The target is the sarcoplasmic calcium-binding protein of the marine worm Perinereis vancaurica tetradentata. Its sequence is: SDLWVQKMKTYFNRIDFDKDGAITRKDFESMATRFAKESEMKPEHAKVLMDSLTGVWDKFLANVAGGKGIDQATFISSMKEKVKDPNAKAVVEGPLPLFFRAVDTNEDNMISRDEYGIFFNMLGLNPDMAPASFDAIDTNNDGLLSQEEFVTAGSDFFINDQDSPNKVFWGPLV

The site is a mostly helical surface, and the helical, 78-residue minibinder placed against it starts as: QKSKSYDFKLIVLQDFVKWFESLINAGGMSQEELDQIMSFIKDQLEDIKKDPKKYKKEIKKLEKAIKKLKKQIKELNQ

Backbone model:
């Protein structure tokens, strides 16, 4: 749908940190360094995050990219085919727990409303935008997100062809 | 529960093991893709094994989980 395509463009723009029109291994490195900075991670934790995110790229994305990164058109066409696959949900969920762990700064297995701002800061967004997205995703309205709620919301962003509150998971639509 | 601290390195590996199991259960992965995921998991486990006294129980659990996943992959190829 037009909305689904708009979501994919939004995601692409948010993780293309150097704005060169392609998602590369360097963008995955930037996720790690940006989370480490925004969450004030211990060096040993930051190394785990870096190794895990670059490992995801190296093991799963490097072959798709062909060495030059993944441009927006290729990303969208690839995702259109991927979401038809019965395993799509399992595939898109893989990196989401890493983001959860990076945002969970007090390591209590929950993301508070304030901690959700760290996710938006990493994306380069005004953290004042985060409460609207958090409140939309926090369906039990307890002011906290479990890993399951965070991962479910993030996967819904990629899979769901219809309008849902999770459309703002990666920030405002572009 | 919410106040419990967790070991960051261990929990990240546990998350990836759960993810790998979900990928196997969902199907549709090539043998090459499954081998790459398994290699990724094993590399992280080797890092955990550098402190075997600290992680003794968890290493046992993870090795058992990995062995189970290998068996599931073998059965899919039949």
């Amino acid at each position: 749908s037009d909305l689904w395509v708009q979501k994919m463009k939004t995601y692409f723009n948010r993780i293309d940190f150097d704005k060169d029109g392609a998602i590369t291994r360097k963008d995955f490195e930037s996720m790690a360094t940006r989370f480490a900075k925004e969450s004030e991670m211990k060096p040993e934790h930051a190394k785990v995050l870096m190794d895990s995110l670059t490992g995801v790229w190296d093991k799963f994305l490097a072959n798709v990219a062909g060495g030059k990164g993944i441009d927006q058109a290729t990303f969208i066409s690839s995702m259109k085919e991927k979401v038809k696959d019965p395993n799509a949900k399992a595939v898109v969920e893989g990196p989401l727990p890493l983001f959860f762990r990076a945002v969970d700064t007090n390591e209590d297995n929950m993301i508070s409303r304030d901690e959700y701002g760290i996710f938006f800061n990493m994306l380069g967004l005004n953290p004042d935008m985060a409460p609207a997205s958090f409140d939309a995703i926090d369906t039990n309205n307890d002011g906290l997100l479990s890993q399951e709620e965070f991962v479910t919301a993030g996967s819904d962003f990629f899979i769901n062809d219809q309008d849902s509150p999770n459309k703002v998971f990666w920030g405002p639509l572009v | 529960q919410k106040s419990k601290s967790y070991d960051f390195k261990l929990i990240v590996l546990q998350d990836f093991v759960k993810w790998f199991e979900s990928l196997i259960n969902a199907g549709g992965m090539s043998q090459e893709e499954l081998d790459q995921i398994m290699s990724f998991i094993k590399d992280q486990l080797e890092d955990i094994k550098k402190d075997p006294k600290k992680y003794k129980k968890e290493i046992k659990k993870l090795e058992k989980a990995i062995k189970k996943l290998k068996k599931q992959i073998k059965e899919l190829n039949q």

On the target, V48, V56, F60, A90, V91, P97 and L98 form a nonpolar stretch. Around it lie the charged K59, K82 and R101, and loops carrying N87 and the acidic D104 and E107. Structures and outcomes here are computed rather than measured, with each swap's effect inferred from how a structure prediction model rates the interface. Each round starts from the reference, the best design so far, and is judged against it.

Round 1 makes two swaps in the binder's first helix, F to Q at position 16 and L to W at position 23. F16 rests on target S52, V56 and L98, and L23 on A90 and V91. Predicted binding shows a gain, and this variant becomes the reference. Q16 only grazes target S52, while W23 adds F60 and N87 to the leucine's partners. The broad indole probably outweighs the lost packing, though this round cannot separate the swaps.

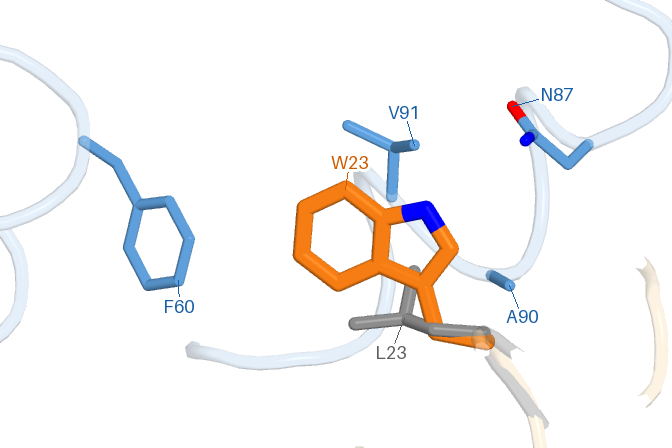
L to W at position 23, with the old side chain gray, the new one orange, and target F60, N87, A90 and V91 blue. In every panel, a dashed line is a polar contact in that particular model; some don't hold up in repeat predictions, and the text doesn't count them.

Round 2 pairs S to K at position 5, in the opening loop, with E to L at position 32, in the second helix. S5 has no steady partner, and E32 hydrogen-bonds to target N63. My reading of the prediction is that binding is about unchanged, so the reference stays. K5 brushes target E107 and L32 brushes N63, perhaps too lightly to matter here.

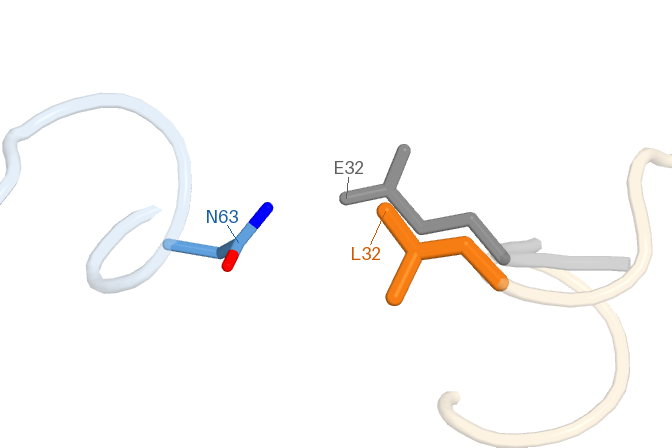
E to L at position 32, beside target N63.

Round 3 is Q to F at position 16, where the glutamine just reaches target S52. This variant is predicted to bind slightly better and becomes the reference. The restored ring lies against target S52 and L98, plausibly covering nonpolar surface better than an amide can. Only W23 now differs from the start, which credits it with the earlier gain.

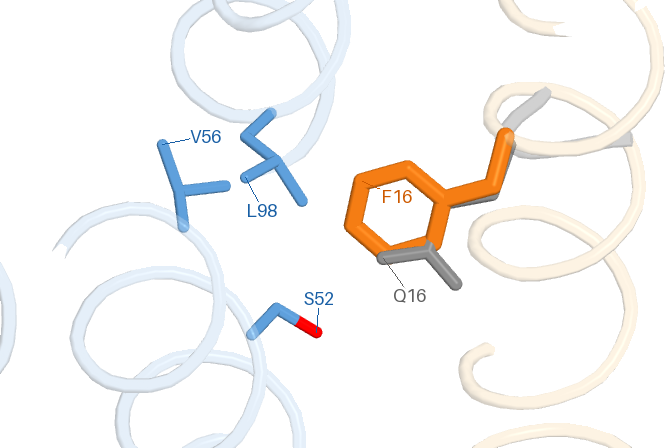
Q to F at position 16, with target S52, V56 and L98.

Round 4 combines W to L at position 23, A to L at position 65 and K to E at position 70. W23 touches target F60, N87 and V91, while the other two, in the third helix, have no lasting contact. The computed result is a large loss of binding. L23 meets only target A90 and V91, and L65 and E70 find no partner. Losing the indole is the likeliest cause, but it is not isolated here.

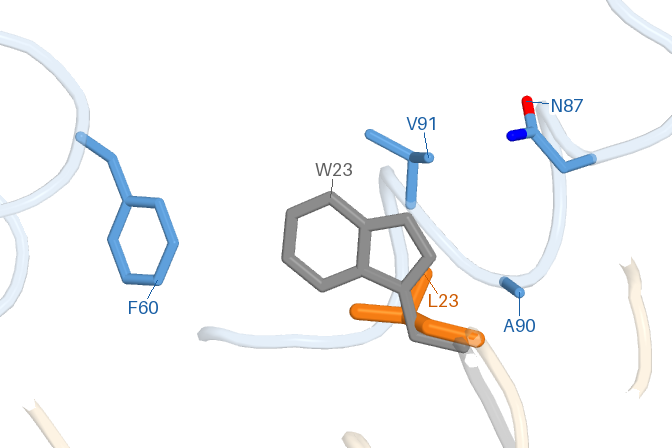
W to L at position 23, with target F60, N87, A90 and V91.

Round 5 is Y to R at position 6, a loop residue leaning on target E107. From the model, I expect much weaker binding. The binder can no longer be placed reliably. Arginine might seem a natural match for an acidic loop, but the tyrosine's flat ring may matter more than charge.

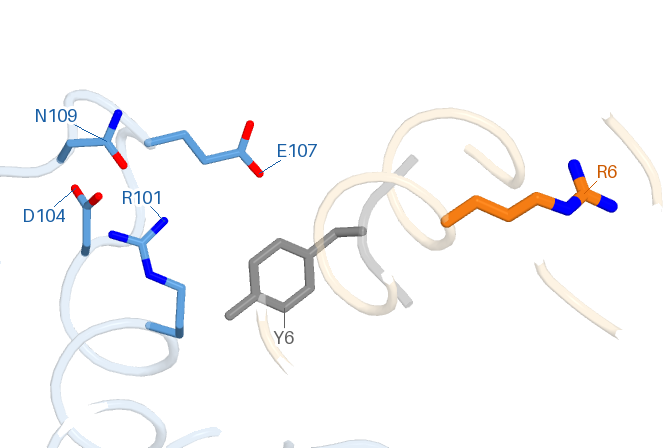
Y to R at position 6, with target R101, D104, E107 and N109.

Round 6 joins S to K at position 5 with K to E at position 42, in the second helix. Neither old residue holds a target contact. The modelled interface binds far worse. K5 meets target E107 and hydrogen-bonds to the N106 backbone, while E42 finds nothing. The binder shifts, losing its F8 and K9 contacts with target V48, so the new loop contacts may come at the helix's expense.

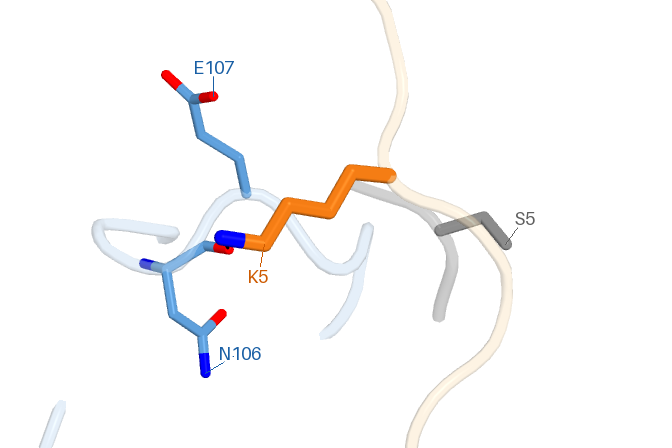
S to K at position 5, near target N106 and E107, with the old binder laid onto the new pose.

Round 7 repeats S to K at position 5 and E to L at position 32, now with F16 in the binder. S5 is unengaged, and E32 skims target N63. Predicted binding falls far below the reference, and no trustworthy pose emerges. The same pair is neutral alongside Q16, a difference the contacts do not explain.

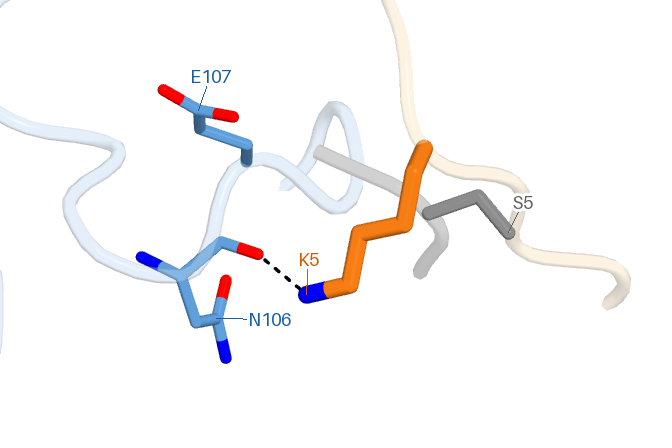
S to K at position 5, with the binders overlaid near target N106 and E107.

Round 8 makes K to L at position 4, G to S at position 27 and I to L at position 37. K4 lies against target E107 and D108, the backbone of loop residue G27 hydrogen-bonds to target N87, and I37 grazes target F60. I take the prediction to mean far weaker binding. The placement is uncertain. Removing a positive charge near acids could hurt, as could restricting a flexible glycine.

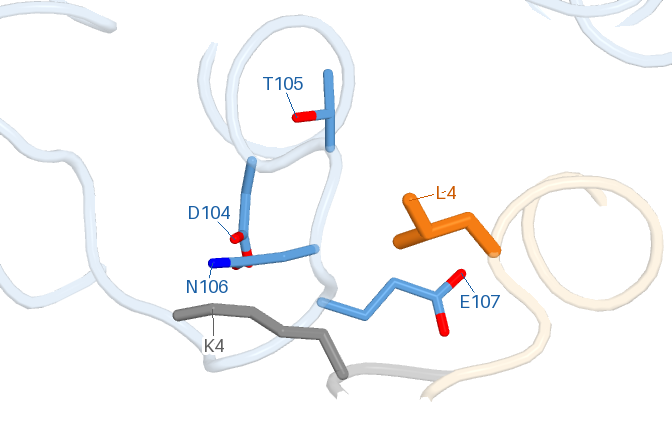
K to L at position 4, with the binders overlaid near target D104, T105, N106 and E107.

Round 9 brings K to V at position 9, G to H at position 28 and Q to L at position 36. K9 rests on target V48, G28 brushes target N87, and Q36 meets target F60. This variant is expected to bind far worse. With no dependable structure, and swaps spread over two helices and a loop, the cause stays open.

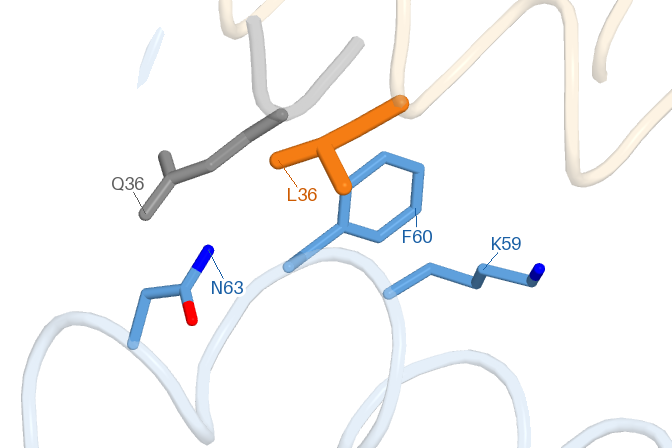
Q to L at position 36, with target K59, F60 and N63.

Round 10 reverses two charges, E to K at position 32 and K to E at position 70. E32 lightly touches target N63, and K70 has no regular partner. The outcome is a large drop in computed binding. Contacts at both positions stay as they were, but binder E33 loses its salt bridge to target K82. Altered electrostatics may unsettle the second helix.

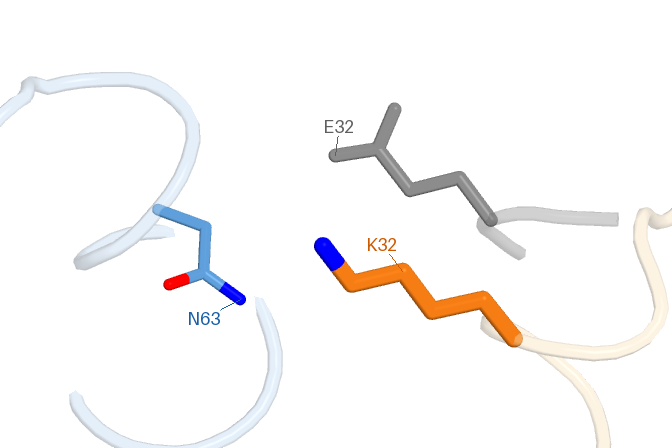
E to K at position 32, beside target N63.

Round 11 is G to Y at position 27, whose backbone hydrogen-bonds to target N87. My expectation from the model is that binding weakens greatly. Y27 settles on target V91 instead and the binder moves, parting its D15 from target R101 and Q147, and its F16 from target L98. This turn probably needs glycine's small size or backbone freedom.

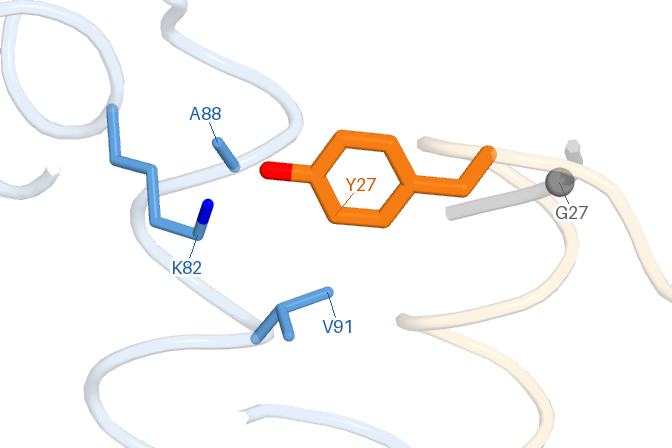
G to Y at position 27, with the binders overlaid near target K82, A88 and V91.

Round 12 couples Y to P at position 6 with Q to Y at position 36. The old residues touch target E107 and F60, respectively. The interface is predicted to bind far worse, and its arrangement is unresolved. A second loss on replacing Y6 fits a role for that ring, although the added bulk at position 36 could also be responsible.

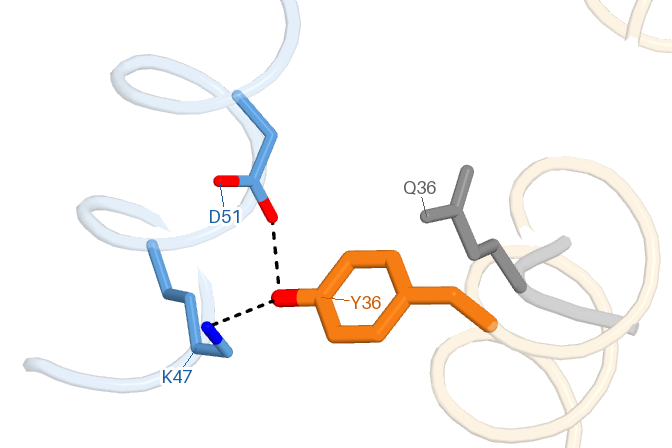
Q to Y at position 36, with the binders overlaid near target K47 and D51.

Round 13 takes S to K at position 5 alone, replacing a serine with no stable target contact. Modelled binding suffers a large loss, and the binder finds no convincing position. The lysine is therefore unfavorable by itself in this reference, though no lost serine contact accounts for that.

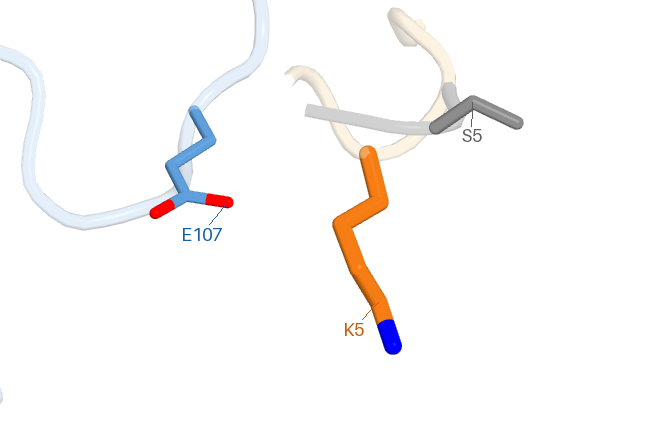
S to K at position 5, beside target E107.

Round 14 combines S to K at position 5, E to L at position 32 and A to L at position 65. Of the old residues, only E32 reaches the target, faintly, at N63. I read the prediction as slightly stronger binding, and all three swaps enter the reference. K5 grazes target E107, L32 grazes N63, and L65 has no steady partner, while binder F20 and I37 now rest on target F60. Only L65 separates this variant from round 7, so it makes the difference in this setting. It might adjust how the binder's helices sit together, but its contacts offer no direct explanation.

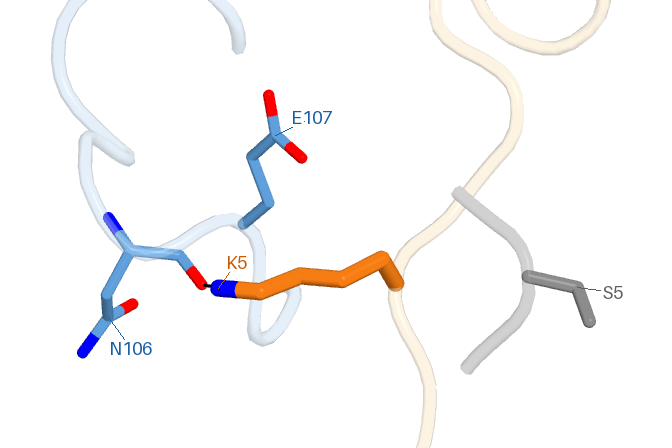
S to K at position 5, with the old binder superposed on the new pose near target N106 and E107.

Round 15 isolates W to L at position 23, where the indole spans target F60, N87, A90 and V91. This variant is computed to bind far worse. L23 keeps only target F60 and V91, and the pose shifts, taking binder V12 off target L98. Together with rounds 1 and 4, this suggests that the large ring anchors the whole first helix.

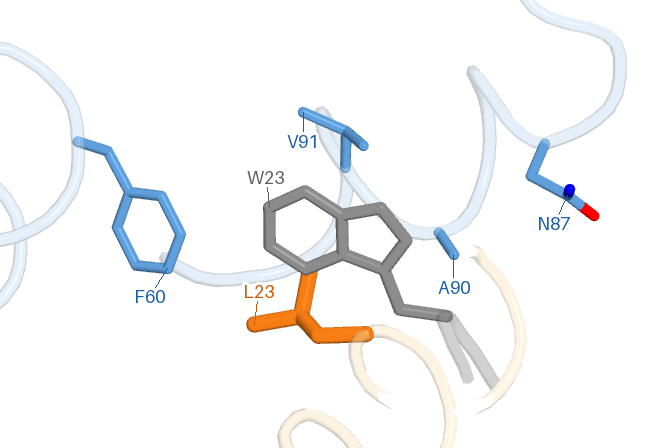
W to L at position 23, among target F60, N87, A90 and V91.

Round 16 is Q to N at position 36, which lies against target K59 and F60. Predicted binding is about level with the reference, which is kept. N36 retains both partners and adds a hydrogen bond to the target's K59 backbone. Either amide seems to fit, and an extra hydrogen bond need not bring a gain.

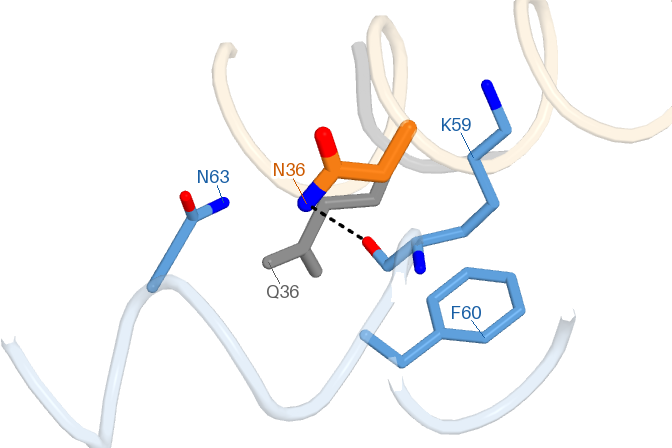
Q to N at position 36, with target K59, F60 and N63.

Round 17 is L to N at position 32, where the leucine scarcely meets target N63. Going by the model, I expect binding to weaken sharply. N32 holds no contact, the binder shifts, and its D15 loses target R101 and Q147. Asparagine favors helices less than leucine does, which might contribute. However, helix-friendly lysine and leucine also appear here in losing variants, so the cause remains unclear.

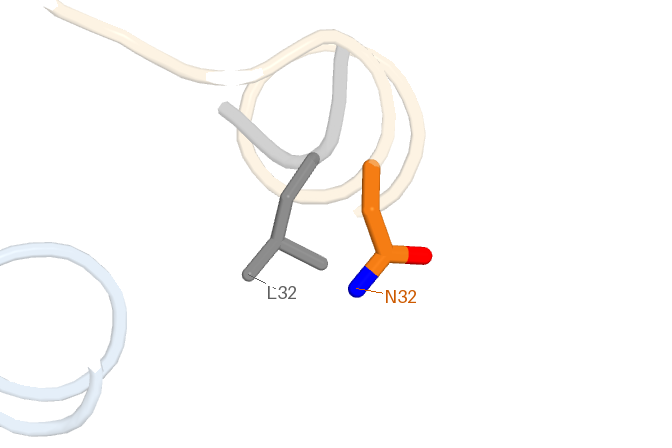
L to N at position 32, with the binders overlaid and no target residue near enough to draw.

Round 18 makes F to S at position 16 and W to Q at position 23. F16 covers target S52, V56 and L98, and W23 covers F60, N87, A90 and V91. The variant is predicted to bind far worse, with no reliable docking position. Smaller polar groups presumably cannot replace two rings on this largely nonpolar surface.

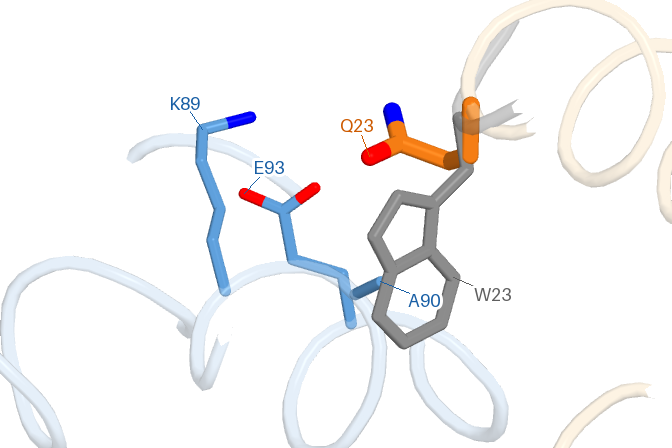
W to Q at position 23, with the binders overlaid near target K89, A90 and E93.

Round 19 is I to F at position 37, in the second helix against target F60. Computed binding shows a loss relative to the reference. F37 still touches target F60, but binder F20 and W23 no longer do. The larger ring probably crowds its neighbors off a shared partner.

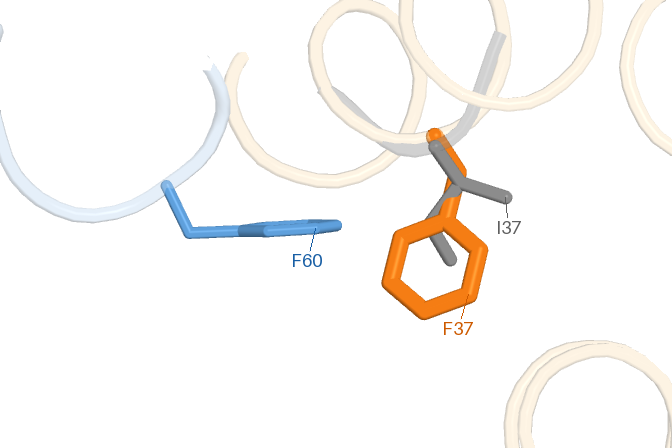
I to F at position 37, beside target F60.

The best design is the one from round 14, which carries K5, W23, L32 and L65 and is predicted to bind far better than the start: QKSKKYDFKLIVLQDFVKWFESWINAGGMSQLELDQIMSFIKDQLEDIKKDPKKYKKEIKKLEKLIKKLKKQIKELNQ

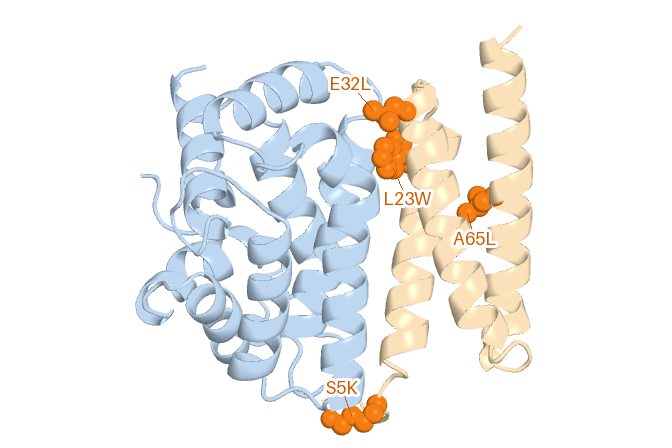
The final complex, with the target pale blue, the binder pale orange and the side chains that differ from the start as orange spheres.

The predictions favor a binder whose first helix lays nonpolar side chains along the site. The best-supported choice is tryptophan at position 23, reaching target F60, N87, A90 and V91, with a smaller benefit from phenylalanine at position 16. Binder F8, V12, W19 and F20 extend that face, while I37 and F40 join it around target F60. At the edges, binder D15, E33 and D43 form salt bridges with target R101, K82 and K59, respectively. These suggest a preference for acidic side chains there, although none of the three is swapped.

The predictions also favor keeping tyrosine at position 6, glycine at 27, isoleucine at 37 and an amide at 36. K5, L32 and L65 are best treated as a set, since their slight benefit appears when they come together. The changes to avoid are shrinking position 23, making positions 16 and 23 both polar, adding bulk at 27 or 37, and putting asparagine at 32. Adding a positive charge at position 5 or 6 alone is also disfavored, despite the acidic target loop nearby.